# Minibinder design against a Micrococcales helix-two turn-helix protein

The target was an integration host factor-like helix-two turn-helix domain-containing protein from Micrococcales, possibly a single domain of it. Its site spanned helices and loops rich in arginine and alanine.

Target sequence: MSLPALTAEQRQDAARAAVEARLRRAEVKQAVSEGRMSIGEVLAVARTDEAVAKLRVTTLLECLPGIGPVRAGRLVDELGIAPSRRLRGLGVHQSERLARRCAEGVR

Starting minibinder, 87 residues: SKAEIRKQARLIRQAEGKVKELERAFRAATLTKKDRRKVQSLLRILKSALREMKLAFKYGDTSNFYDALEDHILAAIEIELVLEAAA

Predicted starting complex, target first:
Amino acid sequence: MSLPALTAEQRQDAARAAVEARLRRAEVKQAVSEGRMSIGEVLAVARTDEAVAKLRVTTLLECLPGIGPVRAGRLVDELGIAPSRRLRGLGVHQSERLARRCAEGVR
Amino acid sequence: SKAEIRKQARLIRQAEGKVKELERAFRAATLTKKDRRKVQSLLRILKSALREMKLAFKYGDTSNFYDALEDHILAAIEIELVLEAAA
């Protein structure tokens, strides 16, 4: 059984929403890279922003100055966070530890 | 569950087929430079979502699997809309 057919309007709305979500995530990533938002602030926004909630933890960490894929990977491993984990998949304690660890300065 | 594992495996095969279908359609299409760049970018997203589905399947991460499937489906719809408009 194939997926139910979407109307032309539904397909256009879905495509528009997808573009908007990607732009929203890009906006947040840029704010982090420029120091305008902390990791903790992004985690708070993710509680009510579905586009932001879908960001990967490692993608977000790589926005921090001096943090490449290797350092981001080590950080999530240190915190017991799966490599593919998205923000919405973080437990309360994981989220708090991540925010605190990033506020103390990532080495 | 066994049923969930079989469902995810089937969805992966369908997603692999969709990638091949859209790549063939892209190669056959006559597109402006702008639309060509747009489809190329969307194909990268489509393939990245498929890789995510496979990883989520490997680790038993059902929530992440369906998030990645959504990304894949949306990218496919976006590509189809560009190709249909250019036809």

Nothing here was measured; all structures and outcomes were predicted. Each variant was made from, and compared with, the running best. Target residues are labelled as such, and all others belong to the binder.

1. The predicted binding call for Glu52→Asn was a large loss. In helix 2, Glu52 had formed salt bridges with target Arg56 and Arg86, whereas neutral Asn only touched and hydrogen-bonded to target Arg56. The binder shifted, and Asn64 lost its hydrogen bonds to target Ser84 and Arg86, suggesting that the charge had anchored this region.

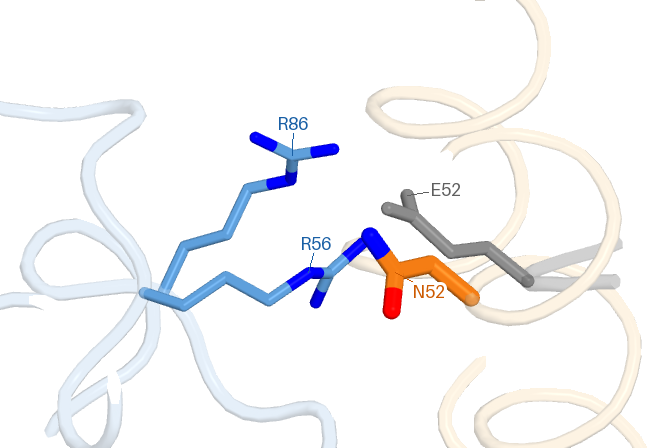
Glu52→Asn near target Arg56 and Arg86, with the old side chain gray, the new one orange and target residues blue. In every panel, a dashed line is a polar contact in that particular model; the text follows the consensus of the predictions, so the two can differ.

2. Computed affinity following Asp67→Gln + Asp71→Glu + Leu74→Trp turned out much lower. In helix 3, Asp67 had paired with target Arg88 and Asp71 with target Lys54 and Arg86, while Leu74 lay against target Ala14 and Ala18. The variant could not be placed reliably, perhaps because of lost charge or tryptophan's bulk.

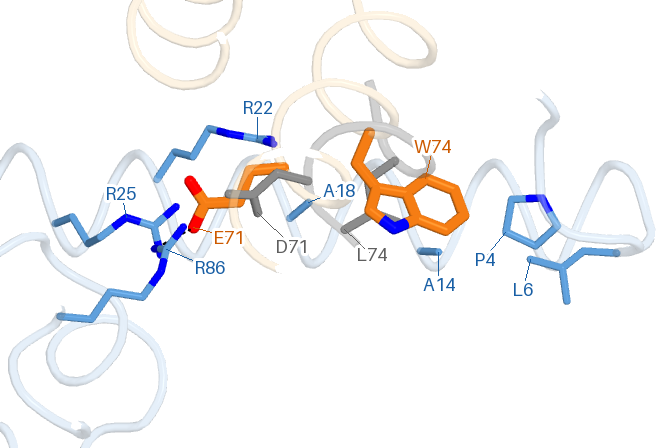
Asp71→Glu + Leu74→Trp near target Ala14, Ala18 and Arg86.

3. In the Ser63→Trp + Asn64→Ile + Leu81→Tyr variant, the modelled bond with the target was far weaker than in the running best. Ser63 had lacked a steady partner, and Leu81 had rested on target Arg11 and Gln12. An isoleucine side chain cannot replace Asn64's hydrogen bonds, but without a dependable structure the cause remained open.

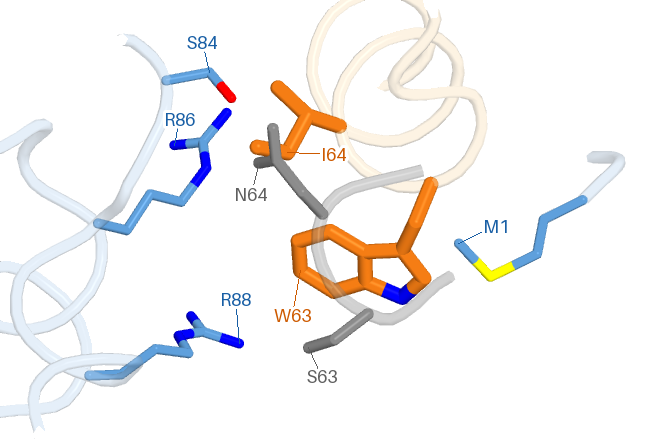
Ser63→Trp + Asn64→Ile near target Ser84, Arg86 and Arg88.

4. After Glu52→Tyr + Asp67→Ile + Glu84→Leu, the binder was predicted to hold the target much more loosely than the running best did. The replaced acids had paired with target Arg56, Arg86, Arg88 and Arg11. No clear binding mode emerged, plausibly because charge pairing was removed across the site.

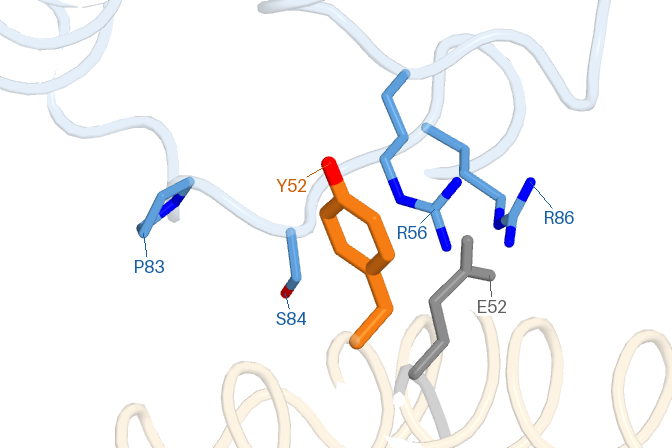
Glu52→Tyr near target Arg56, Pro83, Ser84 and Arg86.

5. The computed binding call for Asp67→Gln + Leu81→Phe was a heavy loss. Glutamine removed the charge facing target Arg88, and phenylalanine put a rigid ring where leucine had met target Arg11 and Gln12. Either could have contributed, and the docking was uncertain.

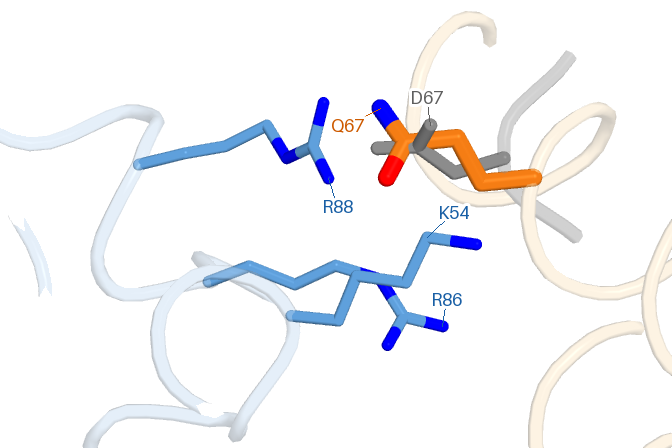
Asp67→Gln near target Lys54, Arg86 and Arg88.

6. Predicted affinity following Glu52→Asp + Gly60→Ser + Ser63→Gln turned out higher, making this the running best. The shorter Asp52 kept the salt bridges to target Arg56 and Arg86 and also touched target Ser84. Gln63 reached target Arg88, while Ser60, in a loop, made no lasting contact. Elsewhere, Ser48 gained a hydrogen bond to target Arg56 and Tyr59 met target Pro83. The fit seemed closer, though no single mutation could be credited.

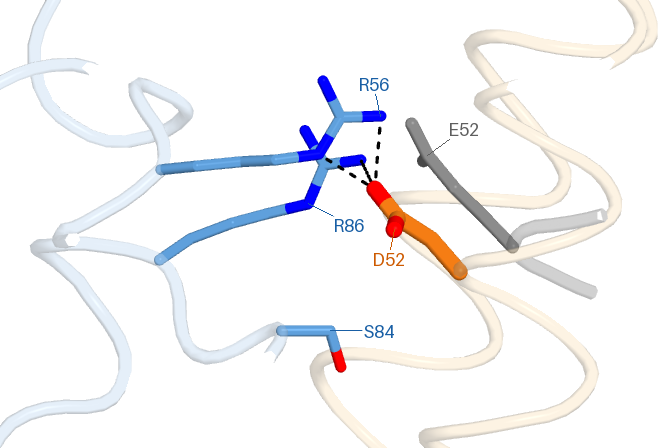
Glu52→Asp near target Arg56, Ser84 and Arg86.

7. In the Glu78→Ile variant, predicted binding was far weaker than in the running best. Glu78, in helix 3, had lain against target Ala15 and paired with target Arg22. Isoleucine gave no trustworthy complex, suggesting that hydrophobic contact could not substitute for the salt bridge.

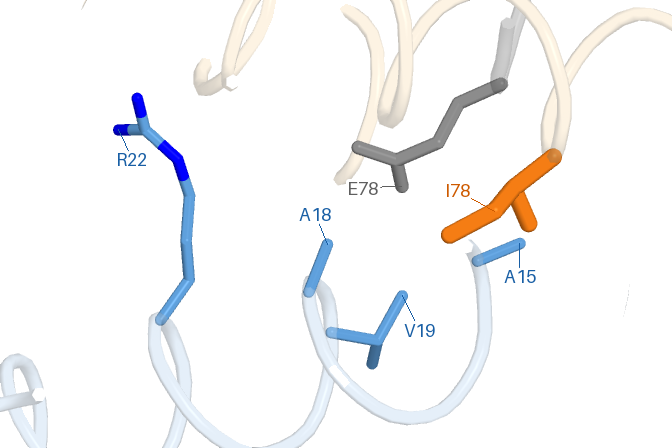
Glu78→Ile near target Ala15 and Arg22.

8. After Leu11→Ile + Glu70→Asn + Glu78→Ala, the binder's modelled hold was much looser than that of the running best. Leu11, in helix 1, had only grazed target Met1, so removing the acids facing target Lys54 and Arg22 was the likelier cause. The new contacts could not be established.

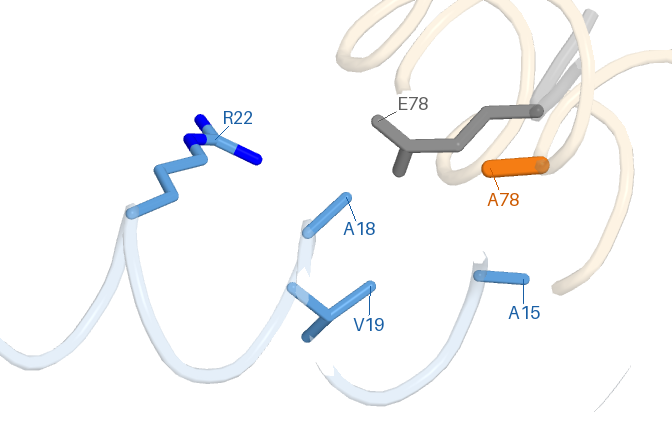
Glu78→Ala near target Ala15 and Arg22.

9. The predicted binding call for Asp67→Glu + Leu81→Phe + Glu84→Lys was a large loss. These mutations lengthened the acid at target Arg88, enlarged the side chain at target Gln12 and reversed a charge facing target Arg11. Repulsion was plausible, but no reliable structure was available to support it.

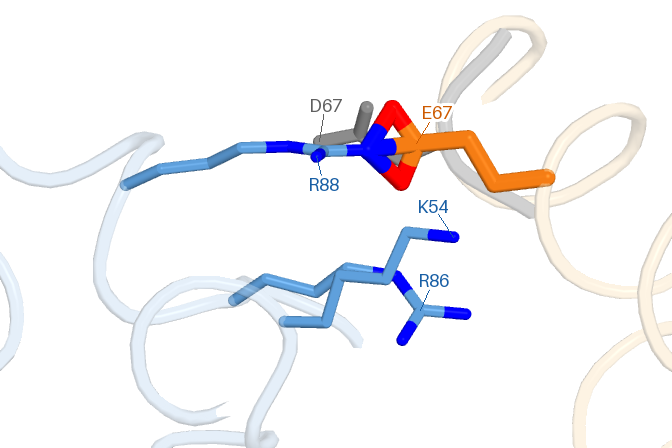
Asp67→Glu near target Lys54, Arg86 and Arg88.

10. Computed affinity following Asp71→Glu + Leu74→Val turned out higher, and both mutations were carried forward. The longer Glu71 kept its salt bridge to target Arg86 and traded target Lys54 for target Arg56. The smaller Val74 only brushed target Ala14 and Ala18, and Asp67 lost contact with target Arg86. Longer reach, reduced bulk or both may have helped.

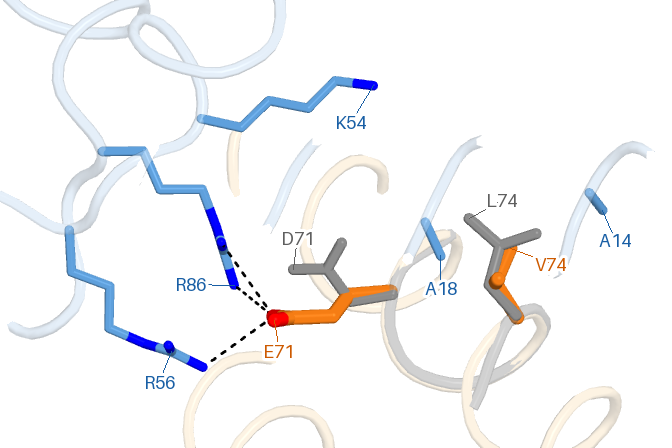
Asp71→Glu + Leu74→Val near target Ala14, Ala18, Lys54, Arg56 and Arg86.

11. In the Ser48→Trp + Asn64→Asp variant, modelled binding was much weaker than in the running best. Ser48 had hydrogen-bonded to target Arg56, and Asn64 to target Arg86 and Ser84, including the latter's backbone. The binder found no settled position; tryptophan may have crowded the site, or aspartate may have failed to replace a hydrogen-bond donor.

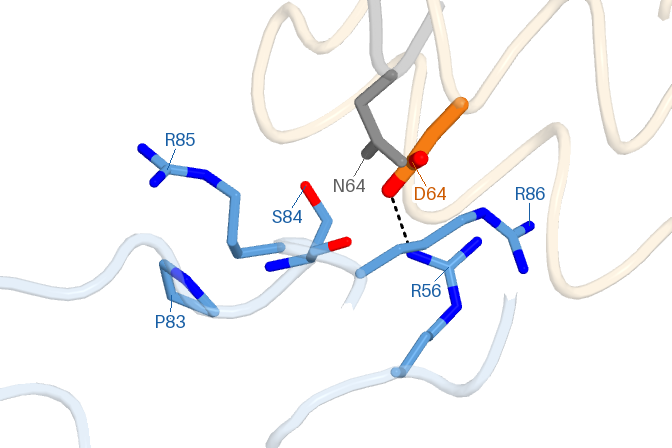
Asn64→Asp near target Ser84, Arg85 and Arg86.

12. After Arg36→Lys + Asp52→Asn, the binder was expected to grip far more loosely than the running best. Position 36 had no steady target contact in either form. Asn52 still touched target Arg56 but formed no salt bridges, and Glu71 also lost its pairing with that arginine. The missing charge was the likelier cause.

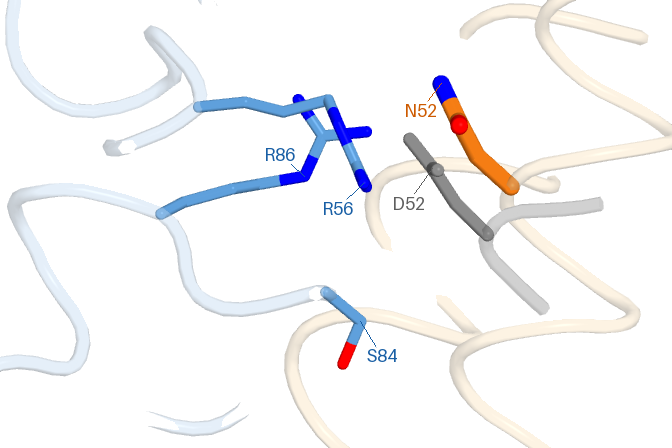
Asp52→Asn, from the double mutant, near target Arg56, Ser84 and Arg86.

13. The computed binding call for Gln14→Arg + Gln63→Tyr + Leu81→Asp was a steep loss. Gln14 had skimmed target Met1, and Gln63 target Arg88 and Gly89. Aspartate removed the nonpolar surface that had met target Arg11 and Gln12, one possible explanation for a complex too uncertain to interpret.

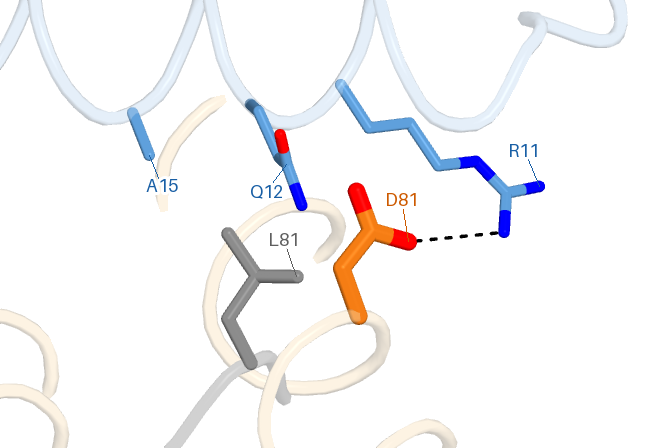
Leu81→Asp near target Arg11, Gln12 and Ala15.

14. Predicted affinity following Asp52→Asn alone turned out much lower. The salt bridges from position 52 to target Arg56 and Arg86 disappeared, as did Ser48's hydrogen bond. A new hydrogen bond from Asp61 to target Ser84 did not compensate. Because Asn and Asp are similar in size, this pointed strongly to charge.

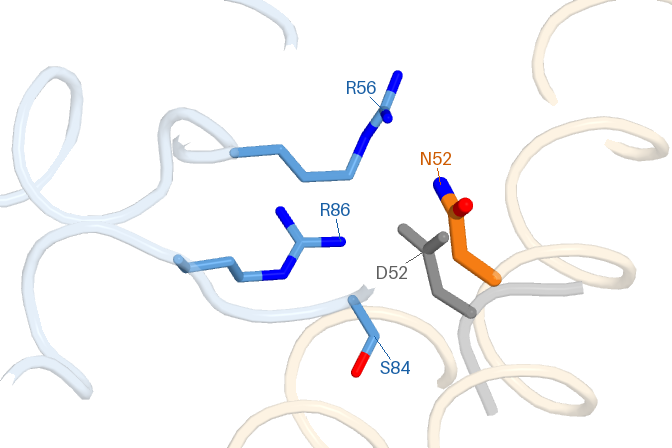
Asp52→Asn near target Arg56, Ser84 and Arg86.

15. In the Asp52→Glu + Glu84→Asp variant, the computed bond with the target was far weaker than in the running best. Glu52 kept its salt bridges, but Ser48 and Glu71 lost their links to target Arg56, and the shorter Asp84 no longer held target Arg11. With charge unchanged, side-chain length apparently mattered at one or both positions.

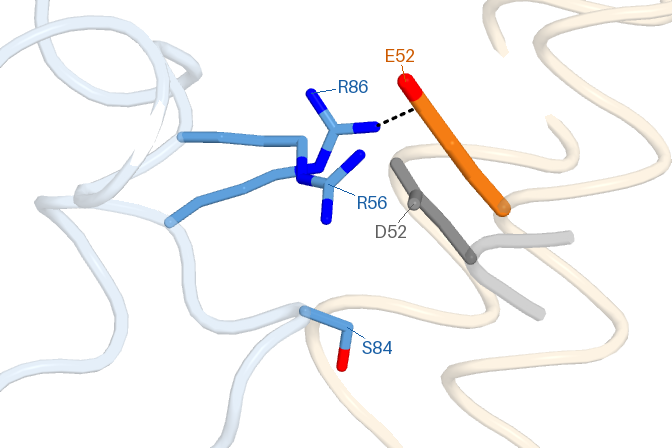
Asp52→Glu near target Arg56, Ser84 and Arg86.

16. After Leu42→Lys + Ala49→Arg, the binder's predicted hold was much looser than that of the running best. These helix 2 positions had lightly touched target Arg22 and Arg56, respectively. No credible arrangement emerged, possibly because the added positive charges repelled those arginines.

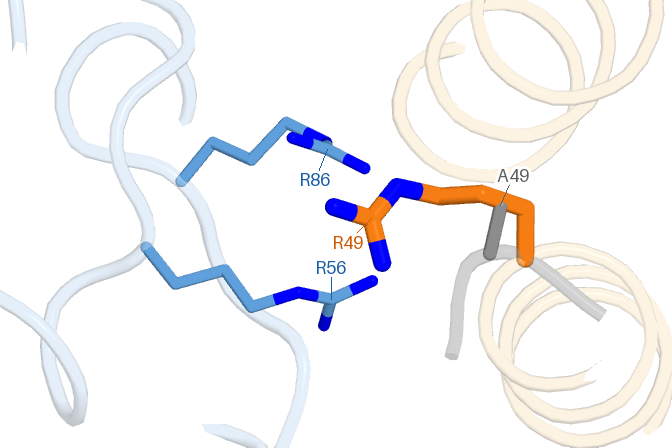
Ala49→Arg near target Arg56 and Arg86.

17. The modelled binding call for Ile45→Thr was a large loss. Ile45, in helix 2, had pressed against target Arg22, which the smaller, polar threonine scarcely reached. Ser48 lost its hydrogen bond to target Arg56, and Asp52 and Asn64 lost interactions with target Ser84, suggesting that this nonpolar contact steadied the wider interface.

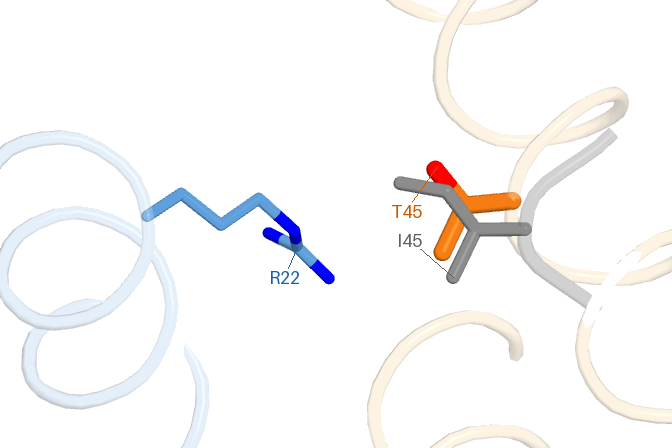
Ile45→Thr near target Arg22.

18. Predicted affinity following Asn64→Ser turned out higher, and this became the running best. Ser64 kept only the hydrogen bond to the backbone of target Ser84. Asp61 now touched and hydrogen-bonded to that residue, and Asp67 met target Lys54, although Ser48 and Glu71 lost their links to target Arg56. The smaller side chain may have let the binder's loop settle closer, but these mixed changes did not fully explain the gain.

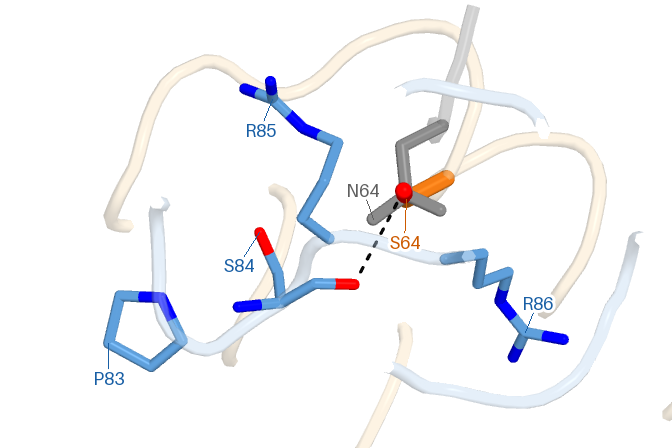
Asn64→Ser near target Ser84, Arg85 and Arg86.

19. In the Tyr59→Phe + Glu84→Gln variant, modelled binding was about as strong as in the running best, which was retained. Phe59 stayed on target Pro83 but left target Ala82. Gln84 only grazed target Arg11 in place of the former salt bridge, and Leu81 lost contact with that arginine. The contacts did not explain why these losses cost so little.

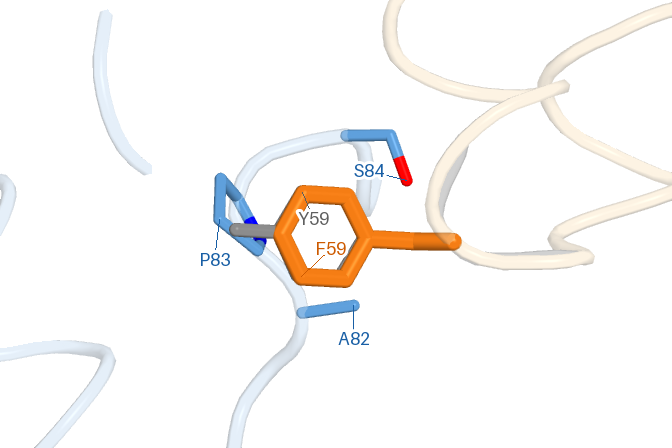
Tyr59→Phe near target Ala82, Pro83 and Ser84.

The overall best was variant 18, predicted to bind far better than the start. It carried Glu52→Asp + Gly60→Ser + Ser63→Gln + Asn64→Ser + Asp71→Glu + Leu74→Val.

Final sequence: SKAEIRKQARLIRQAEGKVKELERAFRAATLTKKDRRKVQSLLRILKSALRDMKLAFKYSDTQSFYDALEEHIVAAIEIELVLEAAA

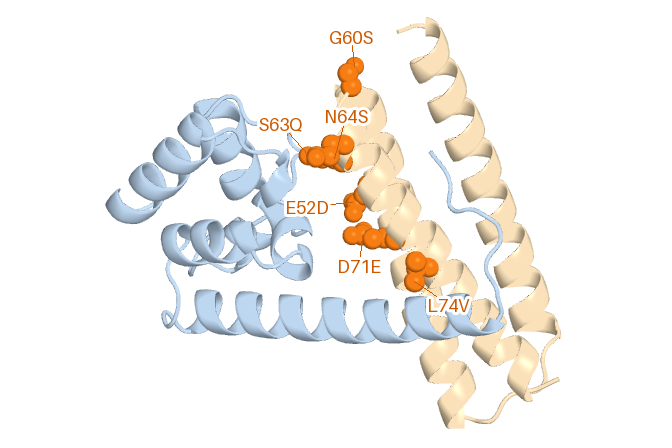
The final complex, with the target pale blue, the binder pale orange and side chains differing from the start as orange spheres.

The predictions favored an acidic face on helices 2 and 3, matched to the target's basic residues. Single mutations supported this most clearly for Asp52, facing target Arg56 and Arg86, and Glu78, facing target Arg22. In the final design, Asp67, Glu70, Glu71 and the loop residue Asp61 paired with target Arg88, Lys54, Arg86 and Arg85, respectively. Glu80 and Glu84 both met target Arg11, although neutral Gln84 was tolerated alongside Phe59.

Around these charges, the predictions favored nonpolar contact from Ile45 to target Arg22, and a small serine at position 64 bonding to the backbone of target Ser84. Leu81 at target Arg11 and Gln12, an aromatic ring at position 59 beside target Pro83, and Val74 together with Glu71 also fitted, though these were tested only in combinations. The predictions argued against neutralizing positions 52 or 78 or making position 45 smaller and polar, and, less certainly, against removing the charge at 67, placing bulky aromatics at 48, 63, 74 or 81, or adding positive charge opposite the target's arginines.